The target is thioredoxin from Halobacteria.

Target sequence: MSESEFVTDEPIHVESVEHFQELVDRDGVVLVDFYADWCGPCKMLEPIVENIAADTDAVVLKVDTEELGQLSAAYQVQSIPNVVFFADGEPKKRVVGMRGEEVLRSVVEELSS

Starting antibody Fv, numbered sequentially along each chain: VH: QVQLQESGPGLVKPSETLSLTCTVSGFSVSLAHWHWVRQAPGKGLEWLGVILPGARTDYNTPFTSRLTISVDTSKNQFSLKLSSVTAADTAVYYCARFKVQRDPHWGQGTLVTVSS VL: EIVLTQSPDFQSVTPKEKVTITCRASQSVSSYLHWYQQKPDQSPKLLIKHASTLASGIPSRFSGSGSGTDFTLTINSLEAEDAATYYCQQLFSFPYTFGQGTKLEIK

Predicted starting complex, target first:
């Protein structure tokens, strides 16, 4: 997978399980936002995760649960929005439901140290 | 590769129930949300309702008493029933899958005329 | 319910001119807005998704801009085949409402 497929200052829309695996296997923090287009709270979270992608070194991924249901199952996503944080390729923390930007940023900062 | 195709009677008598089926290919009907939209002759597009995974529905307010959307997983289909129709329900009816980041899919549309 | 109001309702235009169509939402829809083109006896054809992203196979003379409540579809050099009716649709909340439509005709 070439670097031209990654936009690090914006959320990356995951296209496949293989694409996801390549993206999370990196040094640093990866924030994974599990969503669906019918989910109102997920839409309210979108500008928050966009800000985090733009303002921090975290890589932000968006996973459409209708297209990539096997990822939802693999990470035990039982409700959305659901945010799973990876650090250095390993899942470390989960935030379920709509939460404020300060909550998500604090997790990014915690995992960056 | 998702394809949608409407089917059903093109003529329905006033006061009866309009019944349409959308056949889905290239995707499991149970794993996504599915919409009905209509367009009366010479008029704009009108969103009717949606069925979500788990069979939860949301109907546009004017239709809440008359509209039923349902899924038949064995045939990979979803359906629309609109009761107590009048001439005002004459329209082209579309089934659709709406996405934000990917292109939506529309059926080709089917004209239903409500006439005696 | 979020009401989308398009302007103008109708416009007669000369080929090669720039055409601008607006869509105003009664409340913010963020960037959850699509633009469609519809010709007689056809289903709507997507032009622009998510406010500004050009849909697959759509010529680059079409562009979209805006967020929140005010959105614009632009055709930079109108061609004869662009005579059609244009609709915006919000996908922020159900019901996923449409604008009333803008009909473009060729002079």
């Amino acid at each position: 997978m070439s670097e031209s497929e990654f936009v690090t200052d914006e959320p990356i829309h995951v296209e496949s399980v293989e694409h996801f695996q390549e993206l999370v296997d990196r040094d640093g923090v990866v924030l994974v936002d599990f969503y669906a287009d019918w989910c109102g709270p997920c839409k309210m979270l979108e500008p928050i995760v966009e800000n985090i992608a733009a303002d921090t070194d975290a890589v932000v991924l968006k996973v459409d649960t209708e297209e990539l249901g096997q990822l939802s199952a693999a990470y035990q996503v039982q409700s959305i929005p659901n945010v799973v944080f990876f650090a250095d390729g390993e899942p470390k923390k989960r935030v379920v439901g709509m939460r404020g930007e300060e909550v998500l940023r604090s997790v990014v900062e915690e995992l960056s140290s | 590769q998702v394809q949608l195709q409407e089917s059903g009677p093109g003529l329905v008598k006033p006061s009866e129930t309009l019944s349409l089926t959308c056949t889905v290919s290239g995707f499991s009907v149970s794993l996504a949300h599915w919409h009905w939209v209509r367009q009366a002759p010479g008029k704009g597009l009108e969103w009717l309702g949606v069925i979500l995974p788990g069979a939860r529905t949301d109907y546009n307010t004017p239709f809440t008493s008359r509209l039923t959307i349902s899924v038949d997983t064995s045939k990979n289909q979803f359906s629309l029933k609109l009761s107590s129709v009048t001439a005002a329900d004459t329209a082209v009816y579309y089934c659709a899958r709406f996405k934000v980041q990917r292109d939506p899919h529309w059926g080709q549309g089917t004209l239903v005329t409500v006439s005696s | 319910e979020i009401v989308l109001t398009q302007s103008p309702d109708f416009q007669s235009v000369t080929p090669k001119e720039k055409v601008t169509i607006t869509c105003r939402a009664s409340q913010s829809v963020s960037s959850y807005l699509h633009w469609y083109q519809q010709k007689p006896d056809q289903s709507p054809k997507l032009l622009i998704k998510h406010a500004s992203t050009l849909a697959s196979g759509i010529p680059s003379r079409f562009s979209g801009s805006g967020s929140g409540t005010d959105f614009t579809l632009t055709i930079n050099s109108l061609e004869a085949e662009d005579a059609a009716t244009y609709y915006c649709q919000q996908l922020f909340s159900f019901p996923y409402t449409f604008g009333q439509g803008t009909k473009l005709e060729i002079k």

All structures and binding outcomes described here come from computation rather than measurement.

## Step 1: VH 52 and 101

Two VH replacements, L to P at position 52 and Q to I at position 101, rank worse than the starting design. Originally, VH L52 in CDR-H2 rests against target W38, and VH Q101 in CDR-H3 against target H13. The variant cannot be placed reliably on the target, so its contacts are unknown. Proline may distort CDR-H2, but either replacement could be responsible.

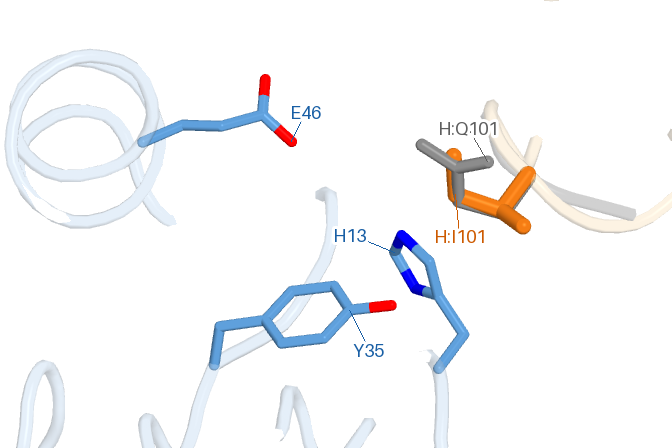
VH Q to I at position 101, overlaid on the earlier pose, with the old side chain gray, the new one orange, and target H13, Y35 and E46 blue. Only one of the repeated predictions is pictured each time, with dashes for its possible hydrogen bonds; the description keeps to bonds found in a majority of the models.

## Step 2: VL 32 and 94

With Y to N at position 32 and F to N at position 94, both in VL, the design ranks far worse than the start. VL Y32 in CDR-L1 lies against target K43 and E46 and hydrogen-bonds to the latter, while VL F94 in CDR-L3 meets target W38. No dependable pose emerges for the variant. Small, polar asparagines probably cannot supply the same packing, though the cost of each is not separated.

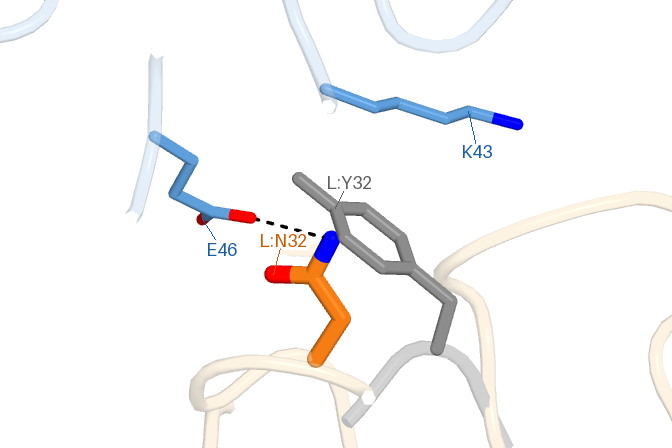
VL Y to N at position 32, beside target K43 and E46.

## Step 3: VH 32 and 33

In VH, A to Y at position 32 and H to Y at position 33 together rank worse than the start. Within CDR-H1, VH A32 only grazes target E66, whereas VH H33 leans on target W38 and hydrogen-bonds to E66 through both backbone and side chain. The variant's placement is uncertain, but adjacent tyrosines may be too bulky for a loop this close to the target.

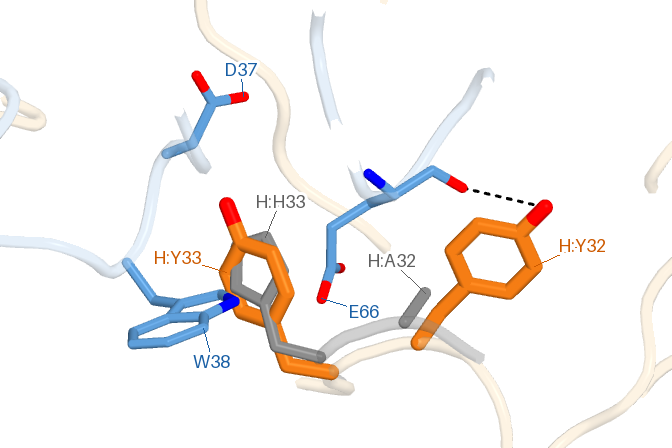
VH A to Y at position 32 and H to Y at position 33, with target D37, W38 and E66.

## Step 4: VL 32

A single VL replacement, Y to R at position 32, ranks far worse than the start. It removes the ring that lies along target K43 and E46, and the prediction gives no trustworthy view of the arginine. Although arginine could pair with E46, it would also bring positive charge close to K43, a plausible reason for the drop.

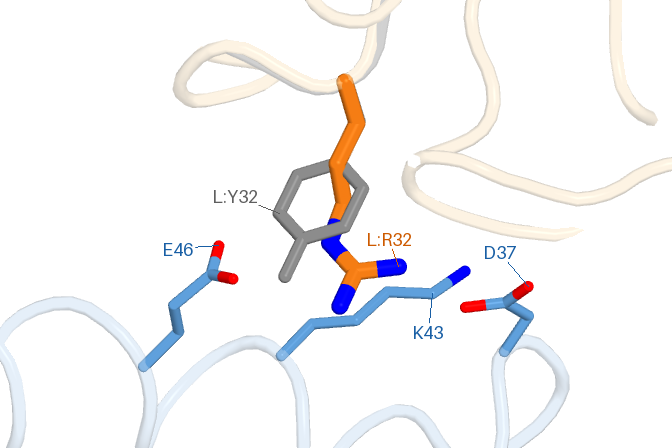
VL Y to R at position 32, overlaid on the earlier pose near target D37, K43 and E46.

## Step 5: VH 98 and VL 96

This step combines F to H at position 98 of VH with Y to W at position 96 of VL, and ranks far worse than the start. VH F98 has only marginal contact with target D37, but VL Y96 hydrogen-bonds to the D37 backbone and to target K43. Tryptophan is larger and lacks tyrosine's hydroxyl, which could explain the result. The new contacts are unresolved, however, and the VH replacement may contribute.

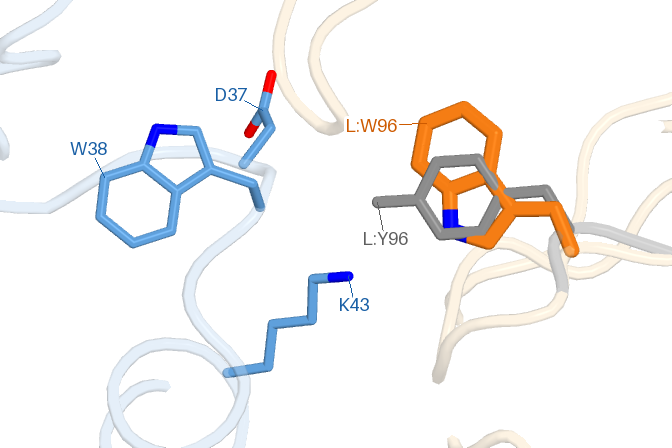
VL Y to W at position 96, superimposed on the earlier pose with target D37, W38 and K43.

## Step 6: VL 96

On its own, Y to L at position 96 of VL ranks far worse than the start. Leucine's side chain cannot make the tyrosine's hydrogen bonds to target D37 and K43, and it fills space differently. Position 96 evidently matters, but without a reliable pose, lost bonding cannot be distinguished from lost support for CDR-L3.

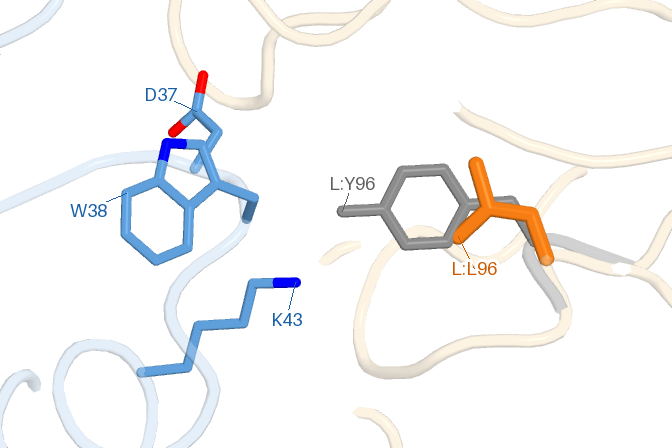
VL Y to L at position 96, overlaid on the earlier pose with target D37, W38 and K43.

## Step 7: VH 33

The replacement H to S at position 33 of VH ranks better than the start and becomes the best design so far. Serine keeps the bond from its backbone to target E66, while the histidine's side-chain bond to E66 and its contact with target W38 disappear. Those losses do not explain a gain. A smaller residue may simply let CDR-H1 settle more comfortably beside W38 and E66.

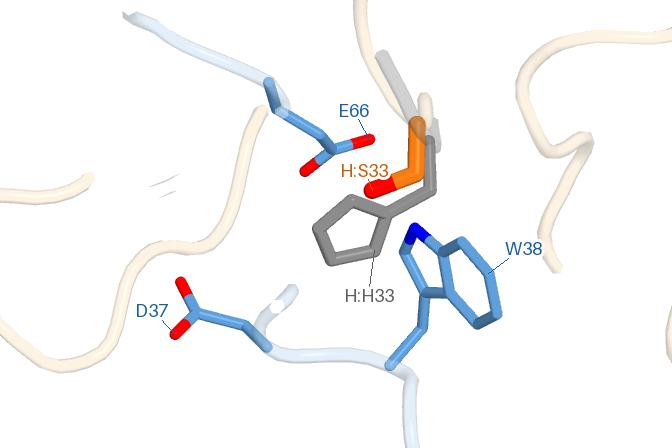
VH H to S at position 33, near target D37, W38 and E66.

## Step 8: VH 101 and VL 92

Adding Q to Y at position 101 of VH and F to Y at position 92 of VL gives a design that ranks better, and both are carried forward. VH Y101 retains the contact with target H13, extends to Y35 and hydrogen-bonds to E46, a good use of a ring with a polar tip. VL Y92 behaves like the phenylalanine, lying against target K43 and bonding to it through the backbone.

Elsewhere, VH R97 gains a hydrogen bond to the target E66 backbone, and VL L91 loses its bond to K43. The contacts suggest VH Y101 as the main contributor, but the step does not isolate it.

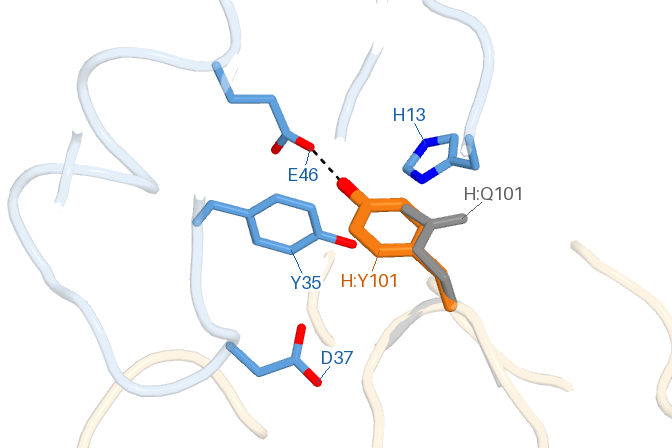
VH Q to Y at position 101, among target H13, Y35, D37 and E46.

## Step 9: VH 98 and 101

The VH pair F to K at position 98 and Y to D at position 101 ranks worse than the best design so far. Position 98 still only brushes target D37. VH D101 scarcely reaches target H13 and gives up Y35 and E46, suggesting that a short, acidic side chain suits this spot poorly. VH P53 gains contact with target W38, but VH R102 loses a hydrogen bond to the target V14 backbone, and VL Y32 no longer packs against E46.

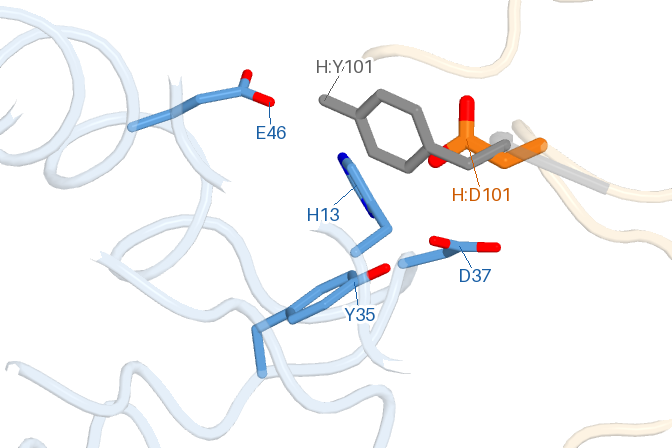
VH Y to D at position 101, with target H13, Y35, D37 and E46.

## Step 10: VH 27 and VL 32

With F to K at position 27 of VH and Y to D at position 32 of VL, the variant ranks far better and becomes the best design so far. VH K27 hydrogen-bonds to the backbone of target E66, which the phenylalanine hardly reaches. VL D32 exchanges the tyrosine's packing and hydrogen bond for a salt bridge with target K43, despite sitting near the like-charged target E46.

VH R97 also trades its bond to the E66 backbone for salt bridges with target E66 and E67, and the backbone bond to K43 passes from VL Y92 to VL L91. Better charge matching on both chains probably underlies the gain, though neither replacement can be credited alone.

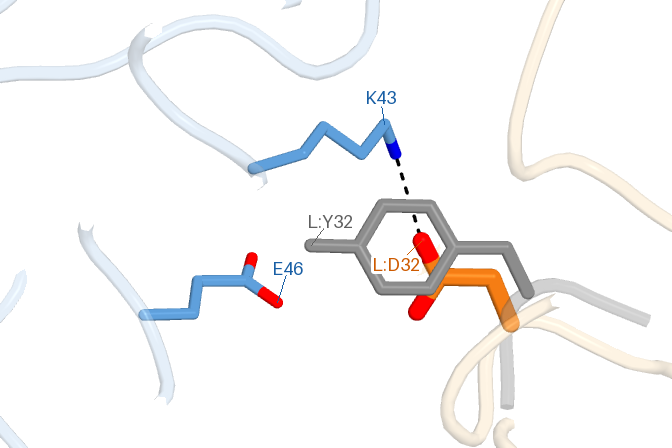
VL Y to D at position 32, beside target K43 and E46.

## Step 11: VH 102 and VL 94

Next come R to K at position 102 of VH and F to Y at position 94 of VL, which rank worse than the best design so far. VH R102 bonds to the backbone of target V14 and lies along target E67, whereas lysine keeps only a faint contact with E67. Either ring at VL 94 meets target W38. The loss of arginine's longer reach and broad hydrogen-bonding tip is the likelier cause, although the added hydroxyl is not tested separately.

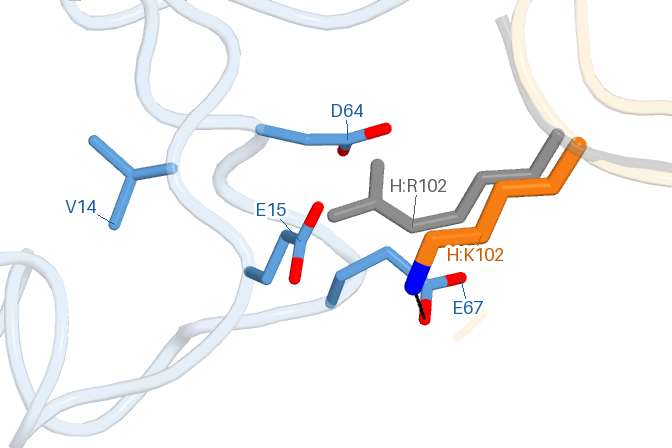
VH R to K at position 102, near target V14, E15, D64 and E67.

## Step 12: VL 91 and 96

In VL, L to Y at position 91 with Y to W at position 96 ranks far worse than the best design so far. The contacts do not account for this. Position 91 keeps its backbone bond to target K43, and VL Y96, which by now only skims target D37, gives way to an equally peripheral tryptophan. The larger rings may crowd CDR-L3 or its junction with VH.

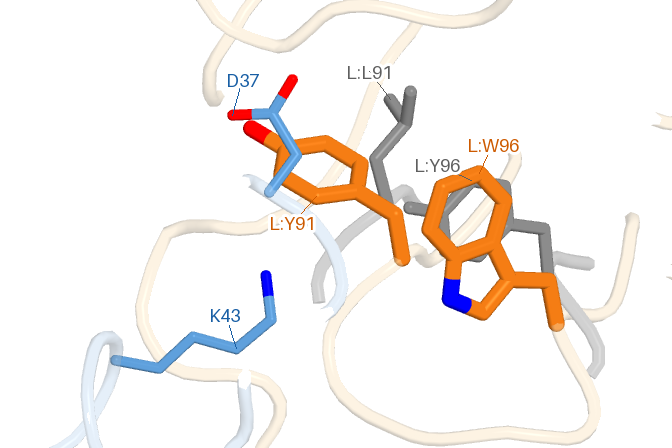
VL L to Y at position 91 and Y to W at position 96, with target D37 and K43.

## Step 13: VH 33 and 101

Two VH replacements, S to R at position 33 and Y to V at position 101, rank far worse than the best design so far. In that design, VH S33 bonds to target E66 through its side chain as well as its backbone, and VH Y101 spans target H13, Y35 and E46. The variant has no well-defined pose. Arginine may be too large despite its complementary charge, and valine lacks tyrosine's reach and hydroxyl.

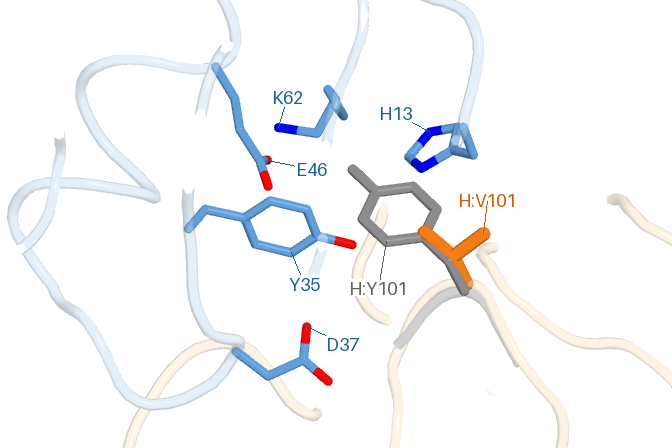
VH Y to V at position 101, overlaid on the earlier pose with target H13, Y35, D37, E46 and K62.

## Step 14: VH 100 and VL 32

Combining V to L at position 100 of VH with D to R at position 32 of VL yields a design that ranks worse than the best so far. VH L100 keeps the backbone bond to target D37 but loses valine's packing there. VL R32 forms a salt bridge with target E46, bonds to the D37 backbone and lies against target K43, whose backbone partner shifts from VL L91 to VL Y92. The salt bridge to K43 is gone. Together with step 4, this suggests that positive charge is unwelcome at VL 32, though the leucine may share the cost.

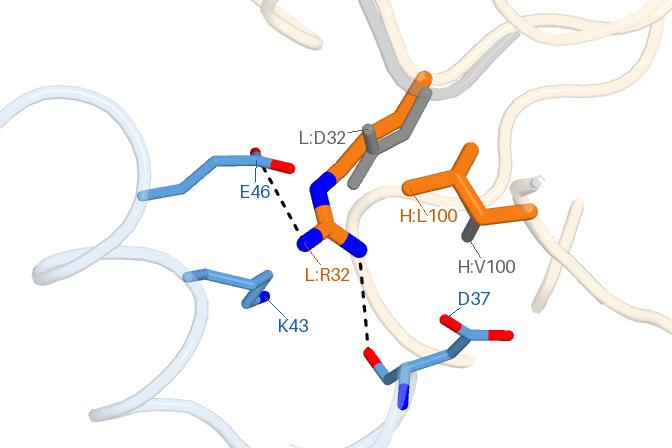
VL D to R at position 32 and VH V to L at position 100, near target D37, K43 and E46.

## Step 15: VH 52

A lone replacement, L to F at position 52 of VH, ranks far worse than the best design so far. Both side chains contact target W38, but with phenylalanine VH R97 loses its salt bridge to target E66. The bigger, stiffer ring may push against W38 enough to disturb charge pairing elsewhere in the interface.

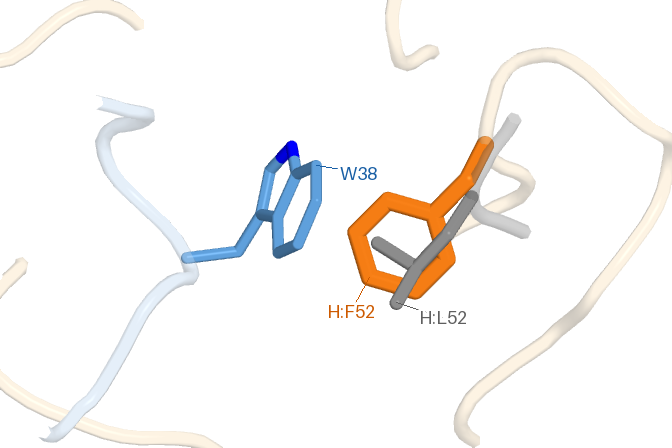
VH L to F at position 52, beside target W38.

## Step 16: VH 33 and 102

When VH takes S to H at position 33 and R to H at position 102, it ranks far worse than the best design so far. VH H33 keeps the hydrogen bonds to target E66 and adds packing against W38 and E66, while VH K99 gains a salt bridge with target E67. VH H102, however, loses the bond to the target V14 backbone and only grazes target D64 and E67. Both replacements may hurt, since step 7 favors serine at 33 and histidine lacks arginine's reach.

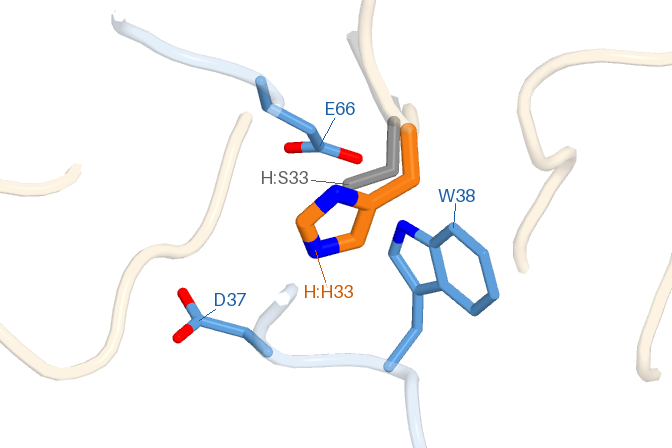
VH S to H at position 33, with target D37, W38 and E66.

## Step 17: VH 99 and 101

The VH replacements K to R at position 99 and Y to S at position 101 rank worse than the best design so far. VH K99 forms salt bridges with target D37, D64 and E66, whereas arginine pairs only with target E67. VH S101 makes no lasting contact, abandoning target H13, Y35 and E46. Lysine's compact tip may fit the acidic cluster better, but losing the tyrosine could also explain the drop.

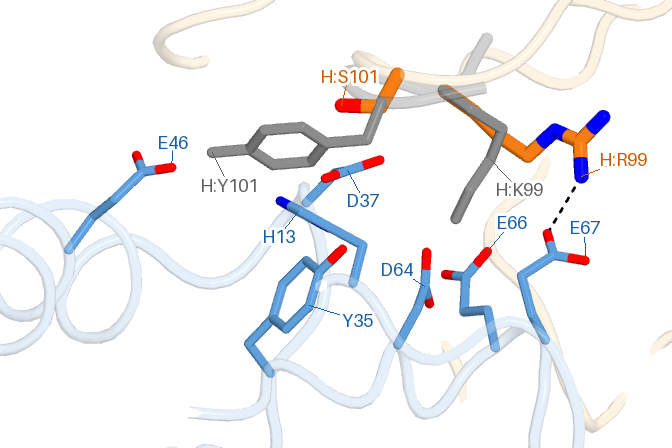
VH K to R at position 99 and Y to S at position 101, among target H13, Y35, D37, E46, D64, E66 and E67.

## Step 18: VL 91

With L to D at position 91 of VL, the variant ranks worse than the best design so far. The backbone bond to target K43 persists, so the contacts offer no explanation. Aspartate gains no salt bridge and may pay a penalty for placing charge where leucine supports the loop.

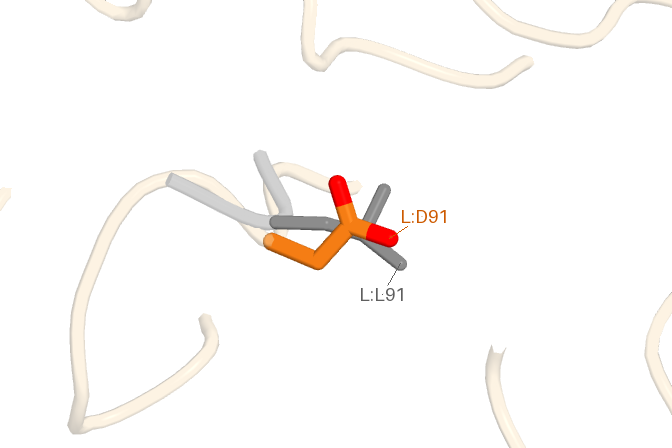
VL L to D at position 91, with no target residue near enough to be shown.

## The resulting design and what the target favors

The overall best design comes from step 10 and ranks far better than the start, with a confidently predicted interface. In VH it carries F to K at position 27, H to S at position 33 and Q to Y at position 101. In VL it carries Y to D at position 32 and F to Y at position 92.

Its sequence: VH: QVQLQESGPGLVKPSETLSLTCTVSGKSVSLASWHWVRQAPGKGLEWLGVILPGARTDYNTPFTSRLTISVDTSKNQFSLKLSSVTAADTAVYYCARFKVYRDPHWGQGTLVTVSS VL: EIVLTQSPDFQSVTPKEKVTITCRASQSVSSDLHWYQQKPDQSPKLLIKHASTLASGIPSRFSGSGSGTDFTLTINSLEAEDAATYYCQQLYSFPYTFGQGTKLEIK

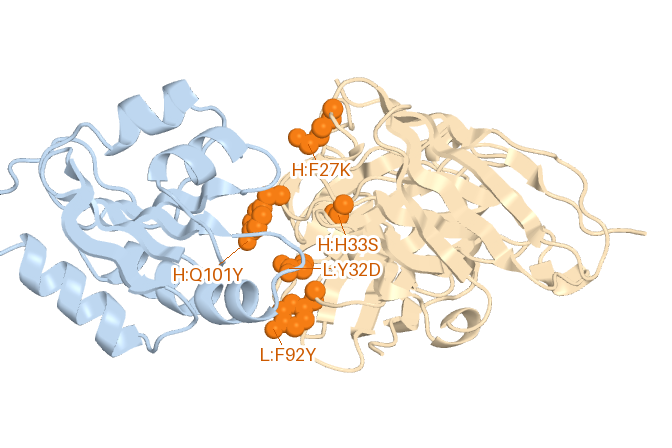
The whole final complex, with the target pale blue, the binder pale orange and side chains that differ from the start as orange spheres.

The predictions favor positive VH side chains facing the target's acidic D37, D64, E66 and E67. VH K99 and R97 supply salt bridges, while VH K27 and R102 reach the target backbone. Target K43 is best met by an acidic residue at VL 32 and a backbone bond from CDR-L3. Tyrosine at VH 101 spans target H13, Y35 and E46, and valine at VH 100 fits against D37. These preferences rest on modelled contacts and paired replacements, so their individual weights are uncertain.

Around target W38, the favored arrangement is leucine at VH 52 and phenylalanine at VL 94, with a small serine at VH 33 bonding to target E66. Single replacements give the clearest predictions of what to avoid: a bulky ring at VH 33 or 52, arginine at VL 32, aspartate at VL 91, and leucine in place of VL Y96.